Biochemist: The target is bacterial 50S ribosomal protein L17, with this sequence: MRHRKNTKKFKRTEEDRKRLWTDLSRGLINSPEGRIETFTTRAKWFRPKFERLVTLVKKAGDDQVLAYRRLRKYLPEKESRIMIEKIVPKFNKREGGYTKQFHIKYDFDTQDKSIVLLTD

The starting binder is a nanobody, numbered sequentially rather than by an antibody scheme: QVQLAETGGGLVQPGGARTLSCAASESIANAYLLGWYRQAPGKPRELVAEIFKSGSIRYGDSLKGRFTISRDNAANTVNLQMNNLAPEDTALYYCNAQYFDGDTLDVYWGQGTQVTVSS

Where is the site?

Structural biologist: It spans target strand residues R35, Q101 to K105, I115 and L117, plus loop residues P32, E33, Y106 and D107. Every structure and binding outcome here is a computed prediction, not a measurement.

Biochemist: Is this binder improved by Q98P?

Structural biologist: It appears not; predicted binding worsens greatly. Binder Q98, in CDR3, only grazes target R35, yet the variant has no reliable pose. Proline may distort the base of the loop.

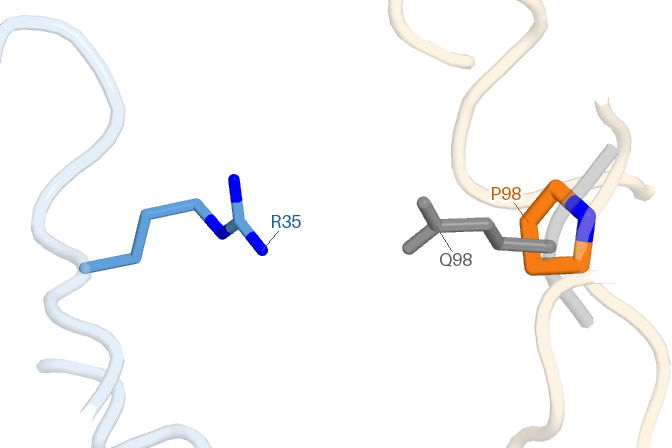
Q98P overlaid on the earlier pose near target R35, with the old side chain gray, the new orange and target residues blue. Dashes in these pictures mark polar contacts in a single prediction; the text counts only contacts that most of the models share.

Biochemist: I'm deciding whether to order D103V. Does it bind better or worse than the running best?

Structural biologist: Far worse, by prediction. Binder D103, in CDR3, makes a backbone hydrogen bond with target H103, and with valine no convincing complex emerges. A branched side chain may disfavor the loop shape behind that pairing.

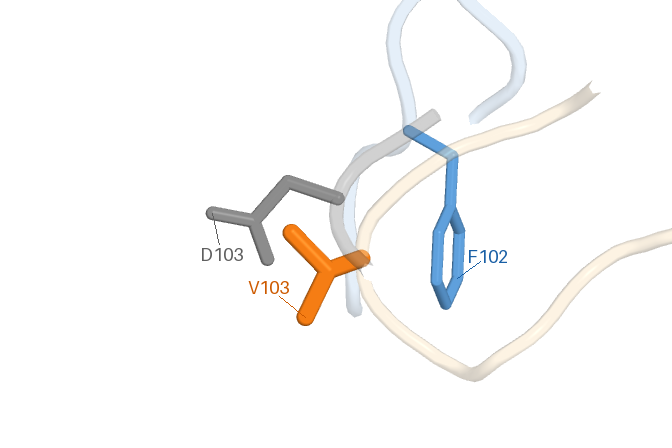
D103V overlaid on the earlier pose, with target F102.

Biochemist: Claim: T104G is a better binder than the running best. Agree or disagree?

Structural biologist: Disagree; it is predicted to bind worse. Binder T104, in CDR3, rests against target H103, while glycine only skims target F102, H103 and K105. Lost packing and added flexibility probably both hurt.

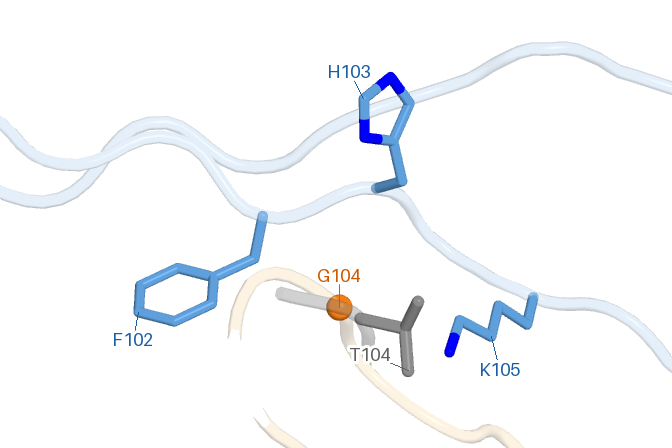
T104G with target F102, H103 and K105.

Biochemist: Should F52M with S56H be considered a gain-of-binding variant?

Structural biologist: No, it loses predicted binding. In CDR2, methionine keeps phenylalanine's contacts with target E33 and R35. Histidine lies against target P32 and E33 but lacks serine's hydrogen bond to E33. Either mutation could be responsible.

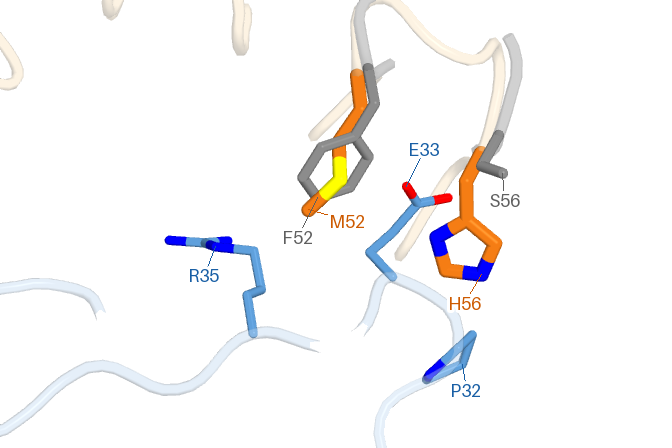
F52M and S56H with target P32, E33 and R35.

Biochemist: Would F52L with D103A bind better or worse than the running best?

Structural biologist: Far worse, as modelled. The pair replaces the ring against target E33 and R35 and the residue paired with target H103. No dependable pose remains to show which matters more.

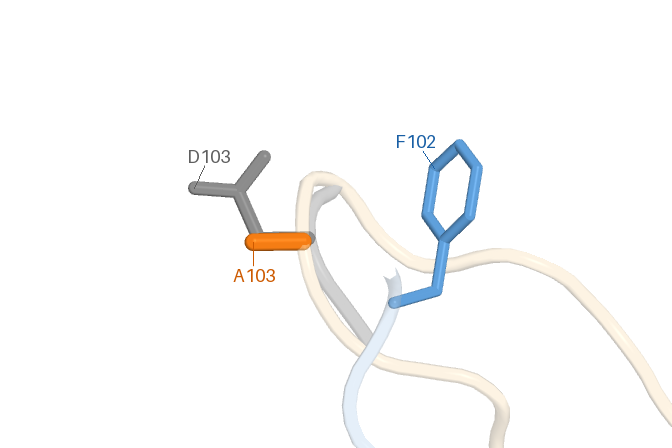
D103A with target F102.

Biochemist: Is the binder improved by F100K?

Structural biologist: It appears not; computed binding falls sharply. Binder F100, in CDR3, covers target F102, I115 and L117, whereas the lysine variant cannot be placed confidently. A charge probably suits that hydrophobic patch poorly.

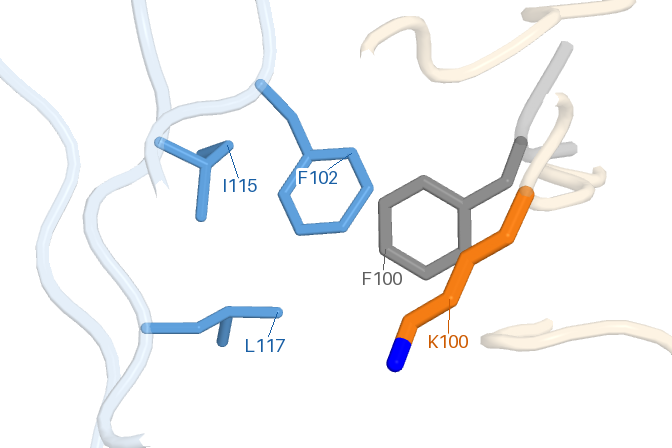
F100K with target F102, I115 and L117.

Biochemist: I'm considering ordering F52H with S56N. Better or worse?

Structural biologist: Worse; predicted binding drops. Asparagine preserves the hydrogen bond to target E33, while histidine touches E33 but loses target R35. That suggests packing against the arginine matters, though this trial cannot separate the mutations.

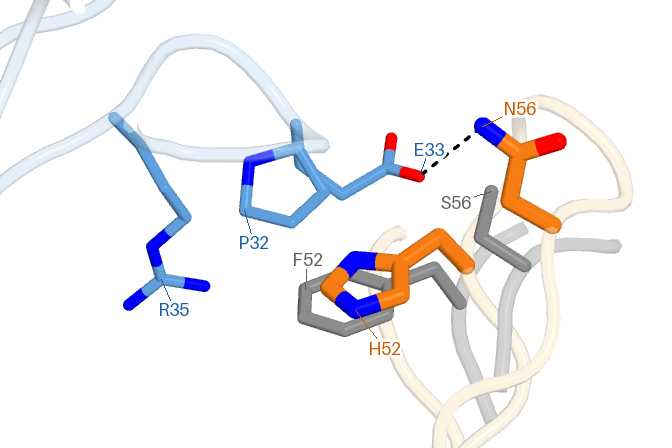
F52H and S56N with target P32, E33 and R35.

Biochemist: Claim: S56T with G102D beats the running best. Agree?

Structural biologist: Disagree; the prediction is about equal, so neither is kept. Threonine, another hydroxyl side chain, still hydrogen-bonds to target E33. Binder position 102, in CDR3, only brushes target F102 either way.

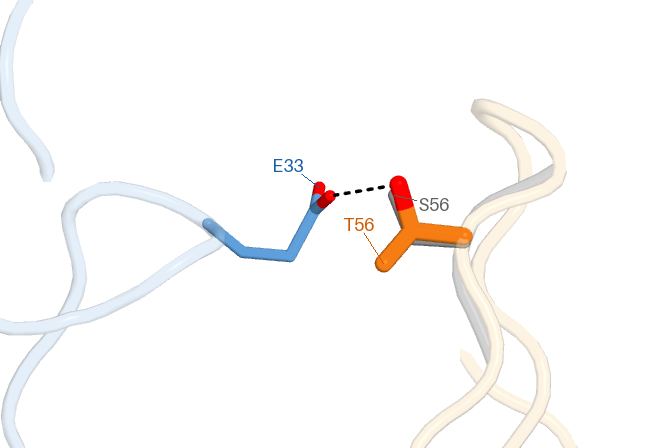
S56T with target E33.

Biochemist: Does S56I with L105P count as a gain of binding?

Structural biologist: No, it is a large predicted loss, with no trustworthy pose. Binder L105, in CDR3, makes backbone hydrogen bonds with target H103 and K105 and nestles against target I104 and I115. Proline lacks the amide hydrogen such pairing uses, a plausible cause, but isoleucine also removes a hydroxyl beside target E33.

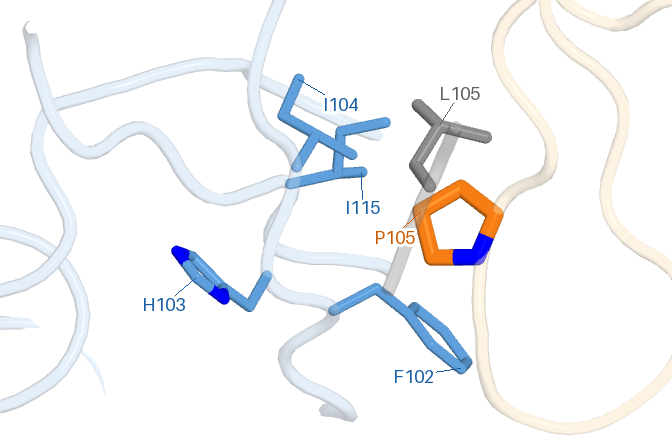
L105P with target F102, H103, I104 and I115.

Biochemist: Would S54N bind better or worse?

Structural biologist: Worse than the running best, by prediction. Binder S54, in CDR2, hydrogen-bonds to target E33, while asparagine hardly touches target P32 and E33. Binder S56 loses its bond to E33 too, so the small serine may help position the loop.

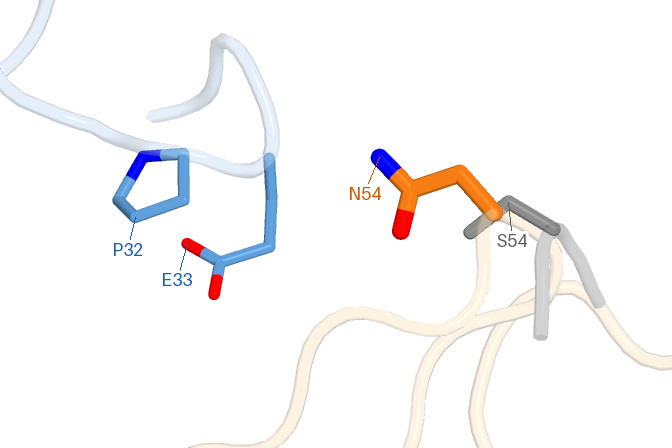
S54N with target P32 and E33.

Biochemist: Is the binder improved by F52R with D103S?

Structural biologist: It appears not; modelled binding is far worse, and the pose is unresolved. Arginine could be repelled by target R35, where phenylalanine packs, and serine could unsettle the pairing with target H103. Neither effect is isolated.

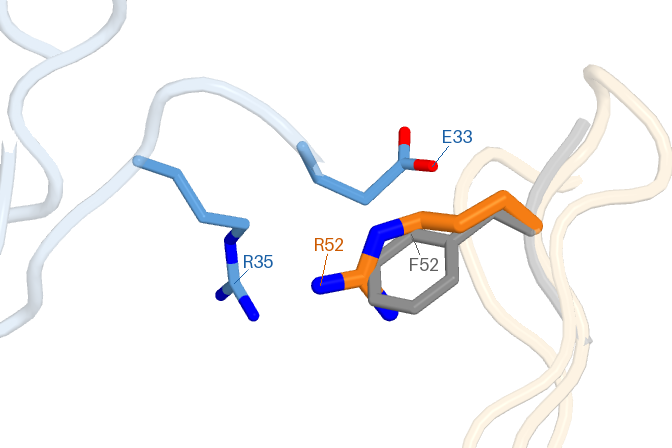
F52R overlaid on the earlier pose, with target E33 and R35.

Biochemist: If I order Y32K, should I expect better or worse binding?

Structural biologist: Worse; expected binding drops. Binder Y32, in CDR1, hydrogen-bonds to and leans on target R35, whereas lysine merely grazes target E33. The pose shifts: binder L105 gains target F102, but binder F100 loses target I115, and binder D103 its backbone bond.

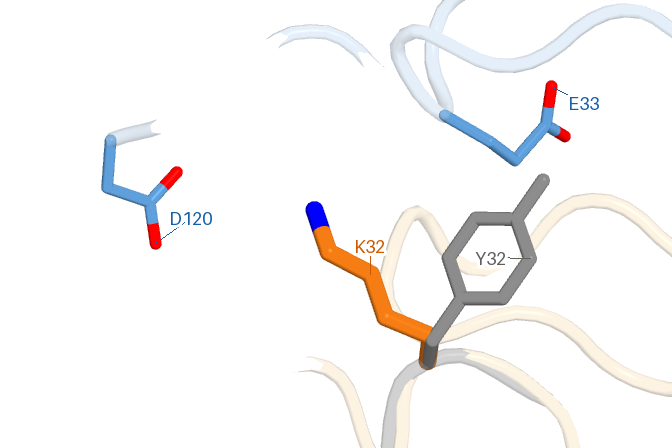
Y32K with target E33 and D120, the old binder overlaid on the new pose.

Biochemist: Claim: D103E is a better binder. Agree or disagree?

Structural biologist: Disagree; it is predicted to bind far worse. Glutamate only skims target K100 and F102. The shifted pose adds packing elsewhere, but binder positions 103 and 105 lose their backbone bonds to target H103. Since the charge is unchanged, aspartate's shorter shape probably matters.

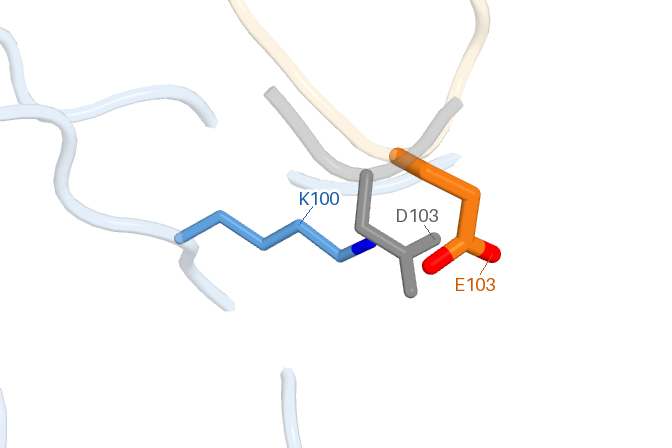
D103E with target K100, the old binder overlaid on the new pose.

Biochemist: Should Y32T be considered a gain-of-binding variant?

Structural biologist: No, it loses computed binding. Threonine makes no lasting target contact, and the pose moves, separating binder S56 from target E33 and binder F100 from target I115. Both replacements suggest that tyrosine's hold on target R35 steadies the binder.

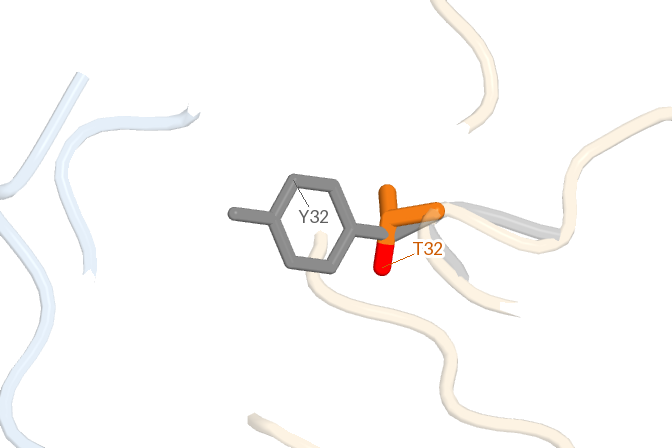
Y32T, the old binder overlaid on the new pose, with no target residue near enough to draw.

Biochemist: Would F100L bind better or worse than the running best?

Structural biologist: Better, by prediction, so it replaces the starting design as the running best. Leucine keeps target F102 but gives up target I115 and L117, while binder Y32 now reaches L117. Unlike lysine it stays hydrophobic, and it may leave the tyrosine more room than phenylalanine does.

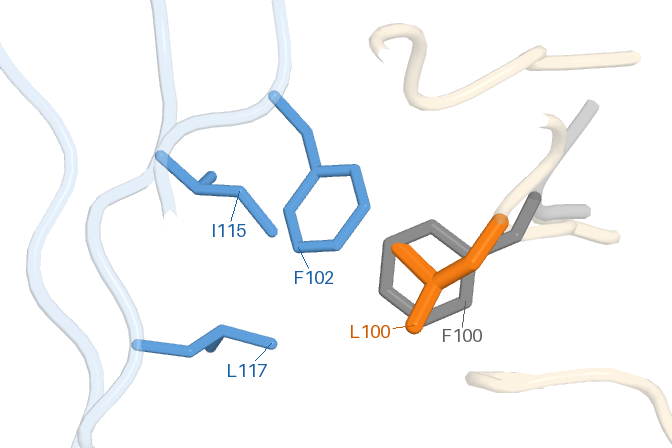
F100L with target F102, I115 and L117.

Biochemist: Is that binder improved by S56Y with Y99W?

Structural biologist: It appears so; predicted binding improves, and both carry forward. In the F100L design, binder S56 scarcely meets target E33, whereas tyrosine lies against target P32 and E33. Binder position 99, in CDR3, has no stable target contact before or after. The added packing may explain the gain, but tryptophan could contribute indirectly.

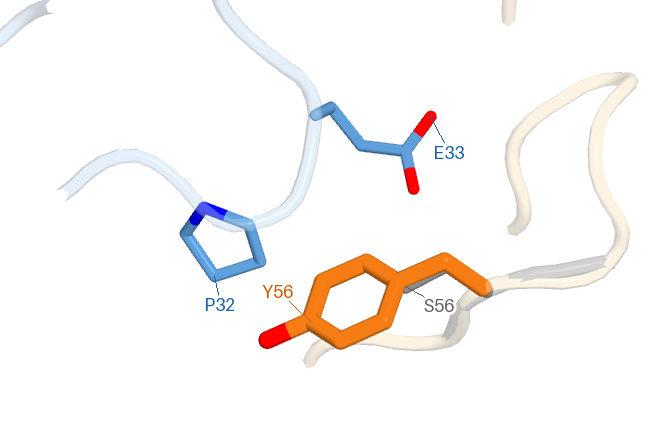
S56Y with target P32 and E33.

Biochemist: I'm deciding whether to order Y108K on that background. Better or worse?

Structural biologist: Worse; modelled binding drops. Binder Y108, in CDR3, has no consistent target contact. Lysine adds packing and a salt bridge with target D107, and binder framework residue W109 gains target F108. These contacts don't explain the loss.

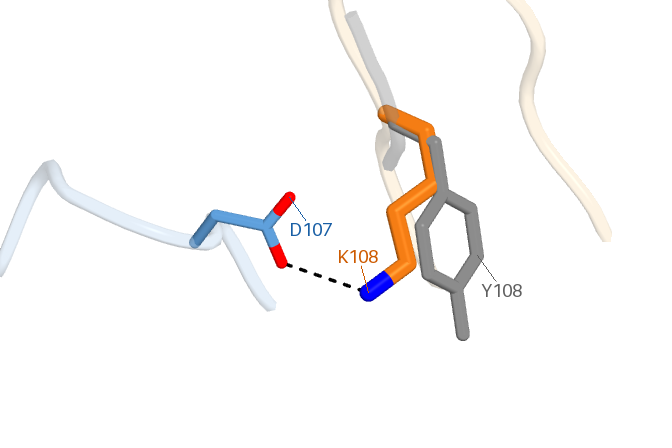
Y108K with target D107.

Biochemist: Which design is best overall?

Structural biologist: The one carrying F100L, S56Y and Y99W. It is predicted to bind far better than the start, with moderate confidence in its interface. Its sequence is: QVQLAETGGGLVQPGGARTLSCAASESIANAYLLGWYRQAPGKPRELVAEIFKSGYIRYGDSLKGRFTISRDNAANTVNLQMNNLAPEDTALYYCNAQWLDGDTLDVYWGQGTQVTVSS

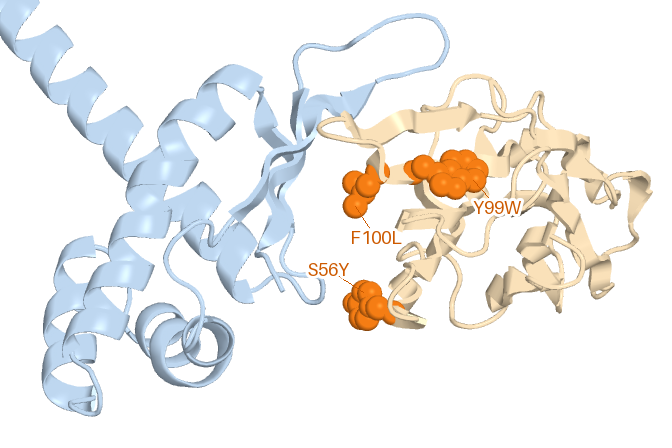
The final complex, target pale blue and binder pale orange, with side chains that differ from the start as orange spheres.

Biochemist: So what does this target want from a binder?

Structural biologist: The predictions favor a CDR3 that pairs with the backbone of target H103 and K105 through binder D103, L105 and V107, with binder T104 packing alongside. They prefer aspartate at binder position 103 and a hydrophobic residue at 100, leucine over phenylalanine.

Around target P32, E33 and R35, they favor the binder's aromatic Y32 and F52 and its small, hydrogen-bonding S54. Binder position 56 looks more adaptable, with tyrosine favored in company with binder W99.

They disfavor proline in CDR3, glycine at binder position 104, and lysine at 32, 100 or 108, even where it adds a salt bridge.